Minibinder design against a Tubulinosematidae Trm112p-like protein

The binder covered a mostly loop-built surface of the Trm112p-like protein from Tubulinosematidae, where a short helix near the N-terminus lay alongside the C-terminal stretch and charged side chains mingled with hydrophobic ones. All structures and binding outcomes here were computed, not measured.

Target sequence: MKPFLLQILRCNNCKKHSSLKLFPKKINKTEYEIDKLKLMPSKELIEELNETFQKFEGYVVPHSEIDSINEESLSLIKLLFCNEVEEGELKCRECDEVYFINEGIPSFIKNK

Starting design, a helical minibinder of 91 residues: GDEASIQLTLANLLFSIFSIEKFDDDESVEEVLEKLEKKLAKRAKKVLPDDDVDEGKNEVMGDISEDAKKGAKTADDIFDVLLKFYDKLLQ

Each round made substitutions in the running best, initially the starting design, and was compared with it. Residues belong to the binder unless marked as the target's.

1. S to Q at position 19 and V to I at position 47 left predicted binding about the same. On helix 1, Q19 lay against target F4 and L5 and hydrogen-bonded to target K2, much as serine had. On helix 2, I47 kept valine's contact with target I109. A salt bridge from D76 to target K38 disappeared, and neither substitution was kept.

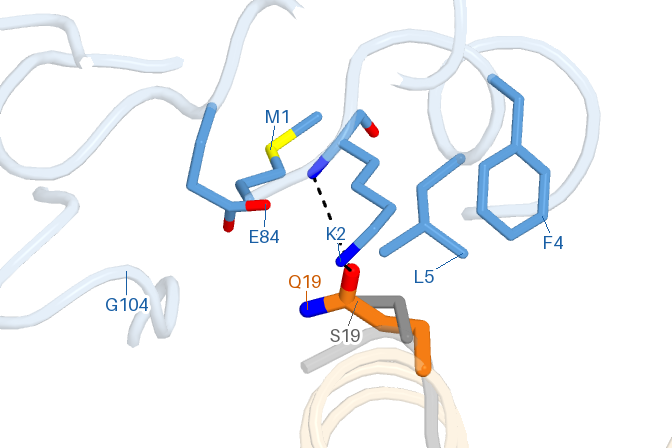
S to Q at position 19 near target K2, F4 and L5, with the old side chain gray, the new one orange and target residues blue. The close-ups each come from a single predicted structure, whose polar contacts are dashed; the discussion ignores those that don't recur across predictions.

2. F to Q at position 79 and L to K at position 90 made little difference to predicted binding. In helix 4, Q79 still met target K38 but lost the ring's contact with target F4, while K90 only grazed target R10, where leucine had rested. Those hydrophobic contacts seemed dispensable in this pose. The running best stood.

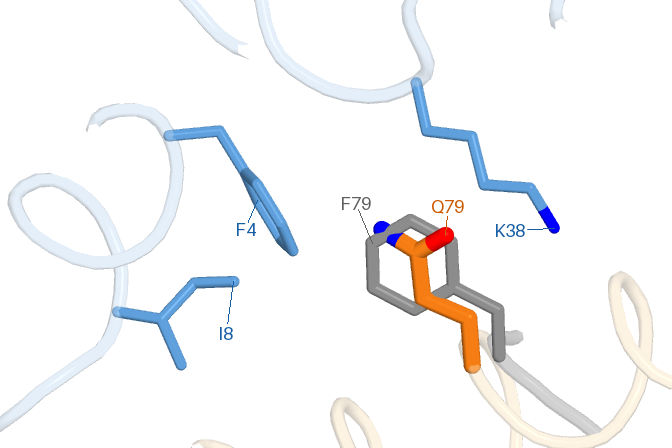
F to Q at position 79, with target F4, I8 and K38.

3. With N to I at position 12 and Y to I at position 86, predicted binding was essentially unchanged. Both old side chains had hydrogen-bonded to the backbone of target R10, which isoleucine's side chain cannot do. I12 stayed against target L9 and F108, but I86 hardly reached target I8. The pose shifted and F15 gained contact with target F4, perhaps offsetting the losses. The pair was dropped.

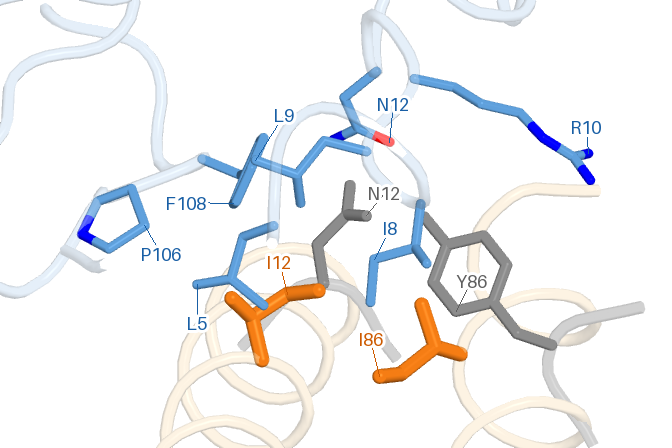
N to I at position 12 and Y to I at position 86, with target I8, L9, R10 and F108.

4. S to G at position 19 and L to F at position 83 were predicted to impair binding severely. S19 had met target K2, F4 and L5, and L83 had touched target I8, but the variant could not be placed reliably on the target. Glycine may have loosened helix 1, or phenylalanine may have crowded the interface. Both were discarded.

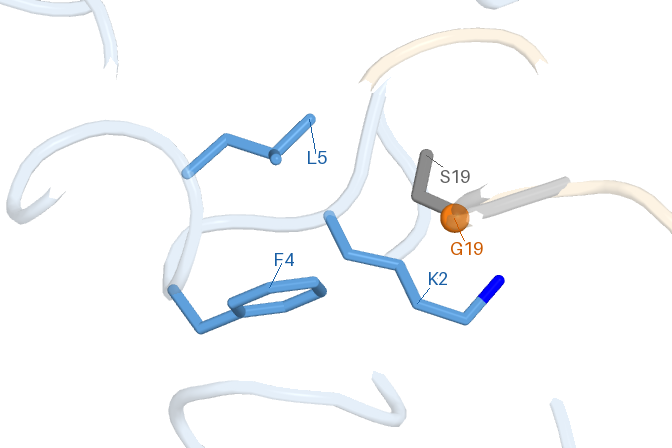
S to G at position 19, with the variant laid onto the earlier design's pose beside target K2, F4 and L5.

5. G to S at position 1 and F to Y at position 18 were predicted to improve binding. Neither the terminal loop position nor the helix 1 position touched the target consistently, before or after, and Y86 lost its hydrogen bond to the backbone of target R10. The contacts did not explain the gain. This variant became the running best.

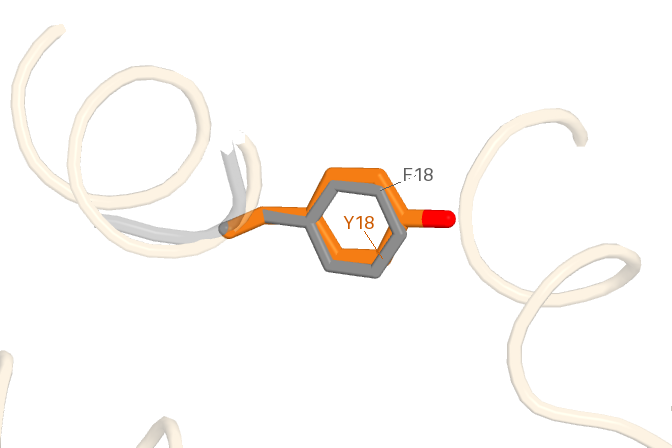
F to Y at position 18, with no target residue close enough to be drawn.

6. N to A at position 12 made predicted binding much stronger. Asparagine had touched target L9 and F108 and hydrogen-bonded to the backbone of target R10; alanine kept only the L9 contact. The pose shifted: S5 hydrogen-bonded to the backbone of target F108, and S5 and I6 reached target I109. In exchange, L8, T9 and L13 lost contacts with target K15, N12 and F108, respectively. A small, helix-favoring side chain probably let helix 1 settle in a way that asparagine and the isoleucine of round 3 did not. A12 was carried forward.

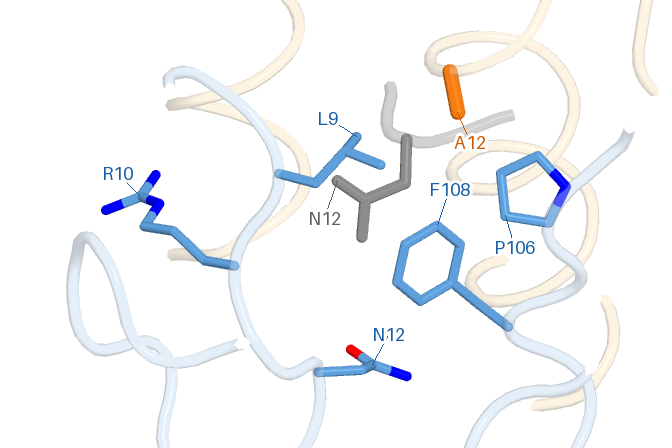
N to A at position 12, with target L9, R10 and F108.

7. S to L at position 19 was expected to hurt binding greatly. In the running best, serine now sat against target F4 and F81. Leucine might seem suited to those rings, yet it made no lasting target contact, suggesting that it did not fit. K22 gained a salt bridge to target E33, but A12 left target L9 and I20 left target K2. Serine stayed.

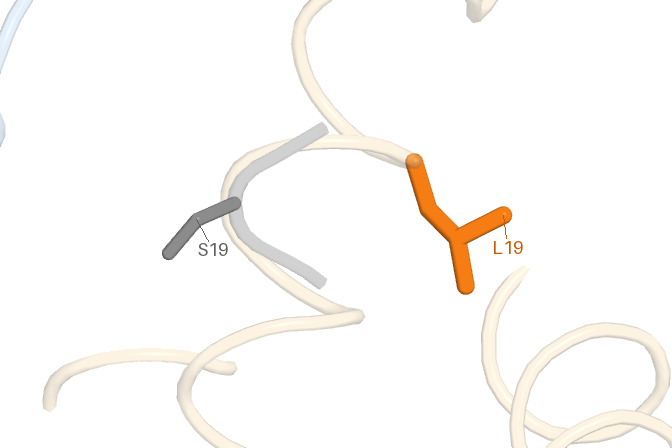
S to L at position 19, with the old binder laid onto the new pose and no target residue close enough to be drawn.

8. L to K at position 8 and I to T at position 20 weakened predicted binding. Both helix 1 sites kept their neighbors, target N12 and F108 for K8 and target K2 and Y32 for T20, and they added hydrogen bonds to target N12 and Y32, respectively. T9, however, lost target S107. The new bonds may not have repaid the cost of putting polar groups beside aromatic rings. Neither change was retained.

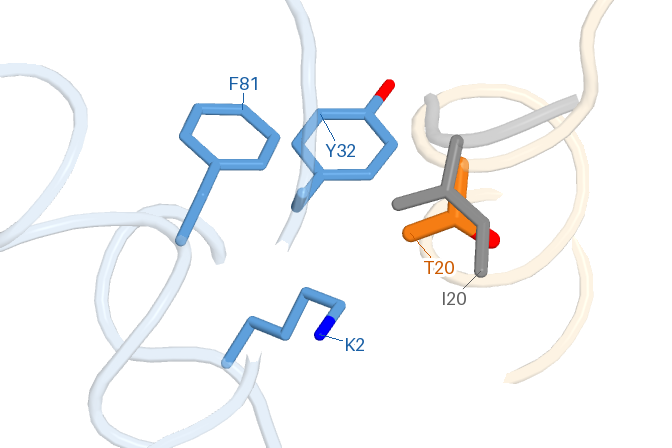
I to T at position 20, with target K2, Y32 and F81.

9. With S to M at position 19 and L to A at position 48, the design was predicted to bind far more weakly. Methionine kept target F4 and F81, reached target K38 and made a backbone hydrogen bond to target Y32. Loop residue 48 lost its faint contact with target I109. A12 and F79 came off target L9 and I8, so extra bulk at position 19 may have displaced the binder, though A48 could also have contributed. The running best was unchanged.

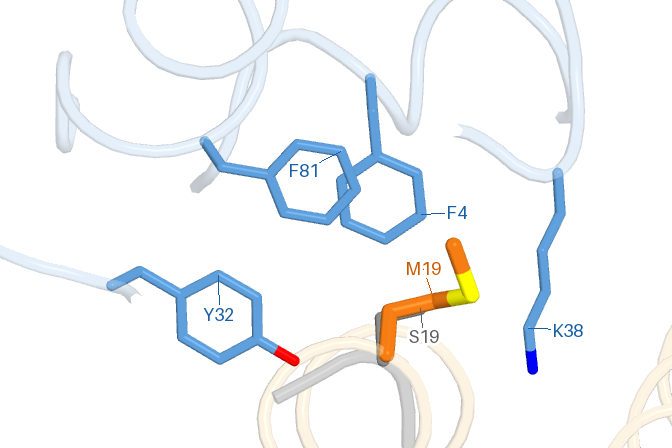
S to M at position 19, with target F4, Y32, K38 and F81.

10. L to Y at position 90 was predicted to impair binding. Leucine had rested on target R10, with a backbone hydrogen bond to target K15. Tyrosine touched both and instead hydrogen-bonded to the backbone of target R10. Again A12 lost target L9 and F79 lost target I8, suggesting that the ring was accommodated at the expense of hydrophobic packing elsewhere. Leucine remained.

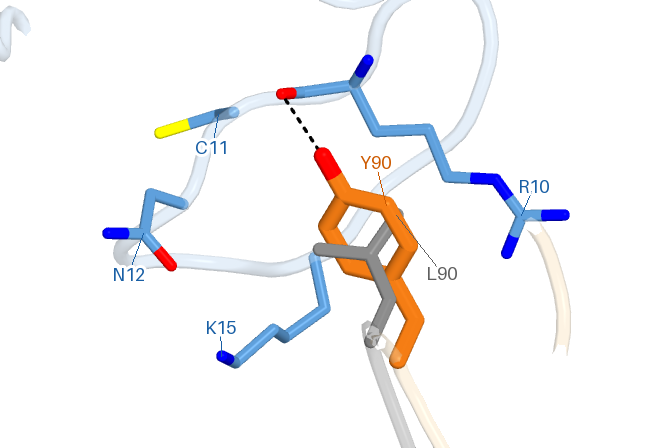
L to Y at position 90, with target R10, N12 and K15.

11. K to R at position 46 had no clear effect on predicted binding. Lysine on helix 2 had only brushed target E103, whereas arginine formed a salt bridge with it. Such pairs compete with water at an interface edge, which may explain the lack of benefit. R46 was not adopted.

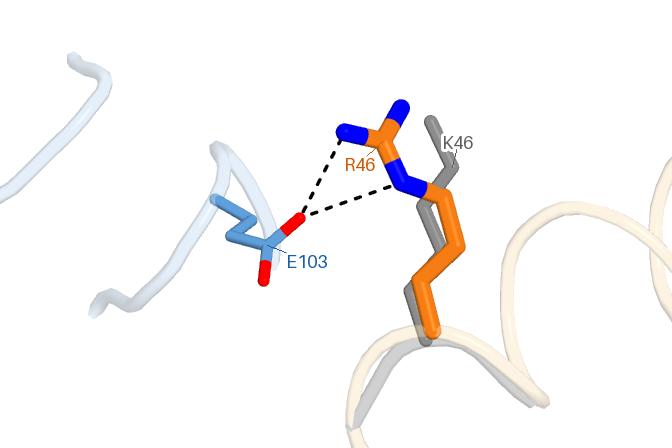
K to R at position 46, with target E103.

12. Y to F at position 18 and R to Q at position 43 left predicted binding roughly level. F18 had less contact with target K38 than tyrosine had, and Q43 skimmed only target I105, where arginine had also skimmed target E103 and G104. D76 gained a salt bridge to target K38, while T9 lost target S107. Both sites appeared peripheral, and the running best stood.

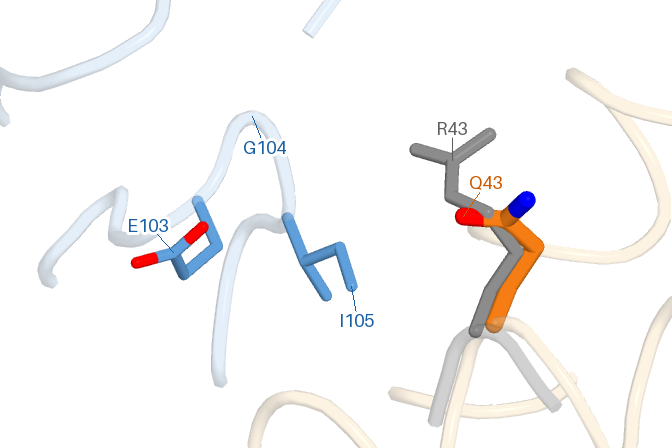
R to Q at position 43, with target E103, G104 and I105.

13. Predicted binding was weaker with S to K at position 5 and L to N at position 83. K5 lay against target F108 and I109 but lacked serine's hydrogen bond to the target backbone. N83 retained little of leucine's contact with target I8. A charge beside hydrophobic residues, the thinner packing, or both could have been responsible, and a new hydrogen bond from S16 to target K2 did not compensate. The pair was dropped.

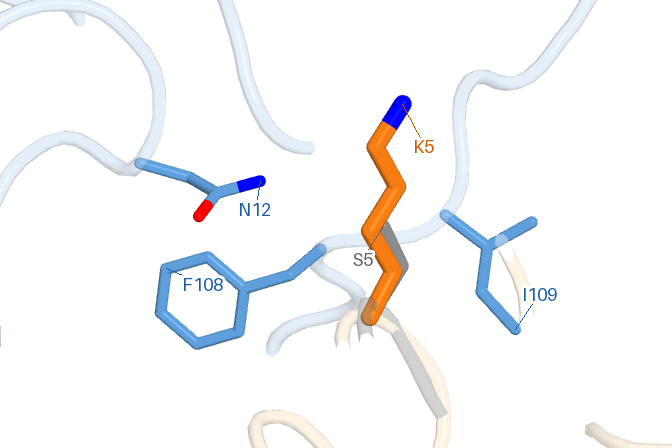
S to K at position 5, with target N12, F108 and I109.

14. S to T at position 16 and Y to S at position 86 were expected to hurt binding considerably. Position 16 went from faint contact with target F4 and L5 to faint contact with L5 alone. Y86 had covered target I8 and L9 and hydrogen-bonded to the backbone of target R10, whereas serine scarcely reached I8. T9, A12 and V47 also lost contacts. Removing the ring was the likelier cause, though it was not tested alone. Neither substitution was kept.

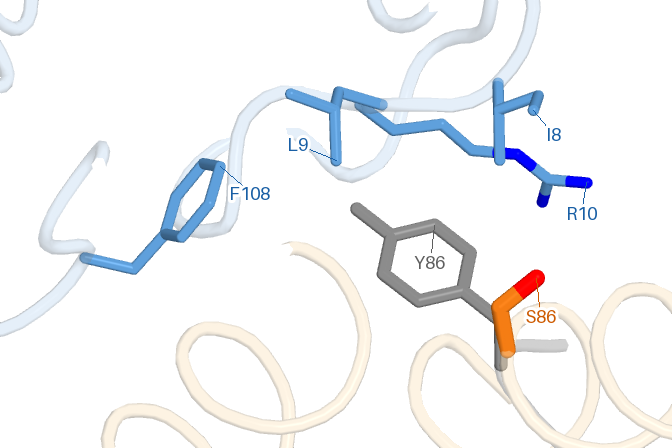
Y to S at position 86, with target I8, L9, R10 and F108.

15. S to A at position 5 and S to D at position 16 were predicted to improve binding. A5 gave up the hydrogen bond to target F108 but packed against it and target I109. D16 replaced a marginal contact with packing on target K2 and L5, plus a salt bridge to K2 and a hydrogen bond to its backbone. These gains plausibly outweighed the like charges now near each other, D16 with target E84 and R43 with target K2. The substitutions could not be credited separately, and both entered the running best.

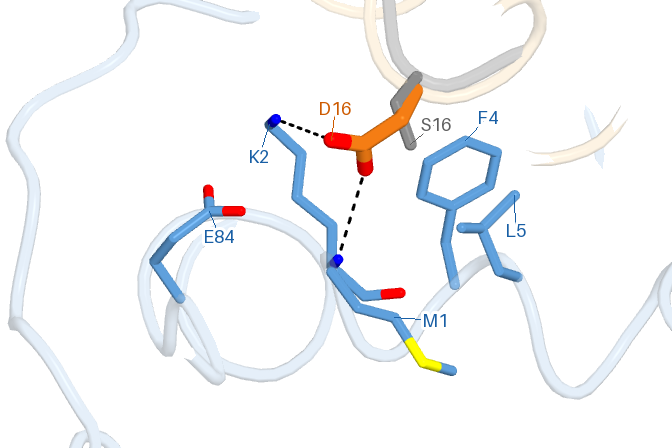
S to D at position 16, with target K2, L5 and E84.

16. S to Q at position 19, this time alone, gave weaker predicted binding. Glutamine touched target F4 and F81 just as serine had, and L90 gained contact with target K15, so the contacts offered no clear explanation. Glutamine had been tolerated alongside I47 in round 1, but the pose adopted since may have left less room. S19 was retained.

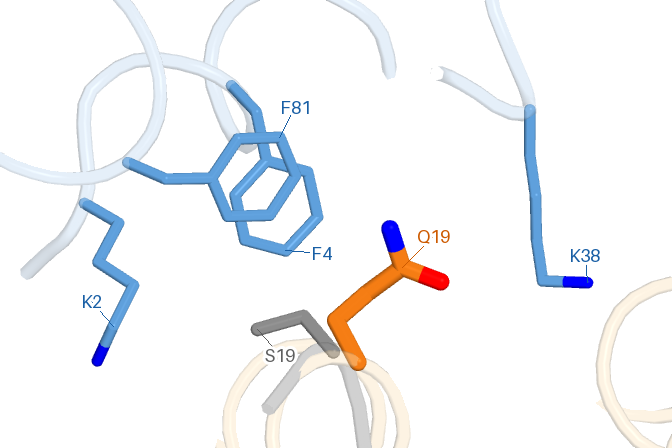
S to Q at position 19, with target K2, F4, K38 and F81.

17. L to N at position 13 was predicted to impair binding sharply. Leucine on helix 1 had packed against target I105; asparagine instead touched target P106 and hydrogen-bonded to its backbone. A12 lost target L9, and D16 lost its packing and salt bridge with target K2, although S19 and I20 gained backbone hydrogen bonds to target Y32. The leucine probably helped hold the whole helix in place, and it stayed.

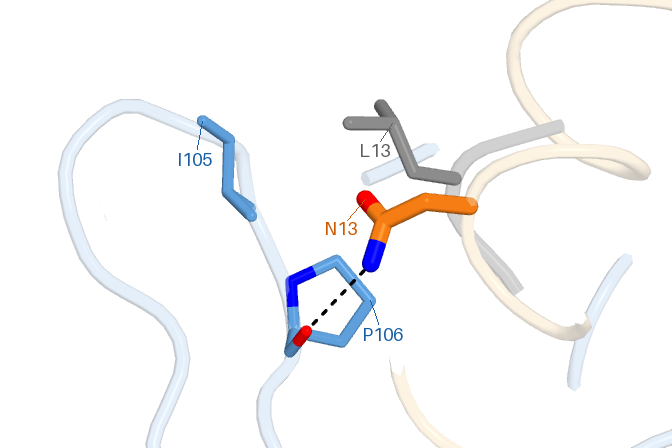
L to N at position 13, with target I105 and P106.

18. With S to Q at position 19 and L to A at position 90, predicted binding was much weaker. Both positions kept their partners, target F4 and F81 for Q19 and target R10 for A90, but A12 lost target L9 and F79 lost target I8. The drop exceeded that for Q19 alone, suggesting that shortening L90 added to the cost. The running best stood.

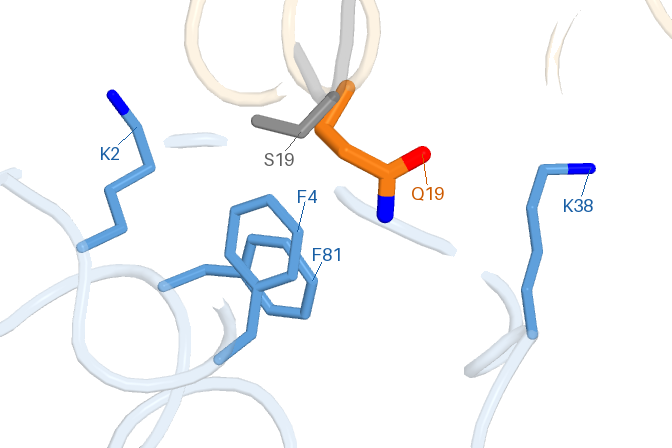
S to Q at position 19, with target K2, F4, K38 and F81.

The best design overall came from round 15 and carried S1, A5, A12, D16 and Y18. It had a confidently modelled interface and was predicted to bind far more tightly than the starting design.

Final sequence: SDEAAIQLTLAALLFDIYSIEKFDDDESVEEVLEKLEKKLAKRAKKVLPDDDVDEGKNEVMGDISEDAKKGAKTADDIFDVLLKFYDKLLQ

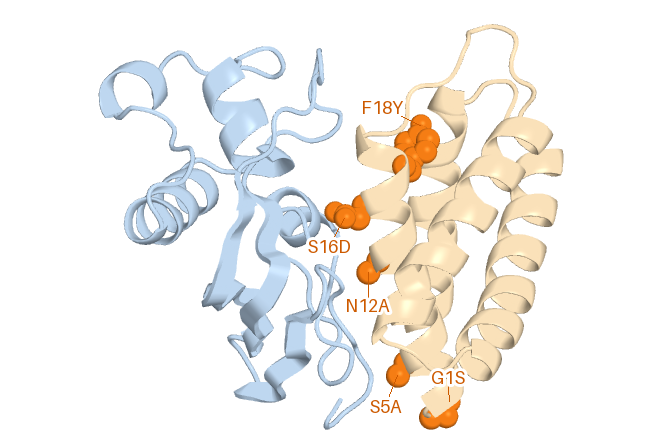
The final complex, with the target pale blue, the binder pale orange and side chains that differ from the start as orange spheres.

The predictions favored an interface carried by helices 1 and 4. On helix 1, the clearest preferences were for alanine at position 12 against target L9, leucine at 13 against target I105, and serine at 19 beside target F4 and F81. Alanine at 5, facing target F108 and I109, and aspartate at 16, facing target K2, were favored as a pair. F15 covered target L5 and I8 but was never varied, and paired substitutions suggested keeping L8 and I20 hydrophobic. On helix 4, leucine at 90 suited target R10 better than tyrosine or, apparently, alanine. Less directly, the results supported leucine at 83 and tyrosine at 86 over target I8, with the tyrosine also reaching target L9 and R10.

In the final pose, the predictions argued against larger side chains at position 19 and against trading hydrophobic packing for polar contacts. Added hydrogen bonds or an edge salt bridge did not by themselves mean stronger predicted binding, and every variant that pulled A12 away from target L9 was predicted to bind more weakly.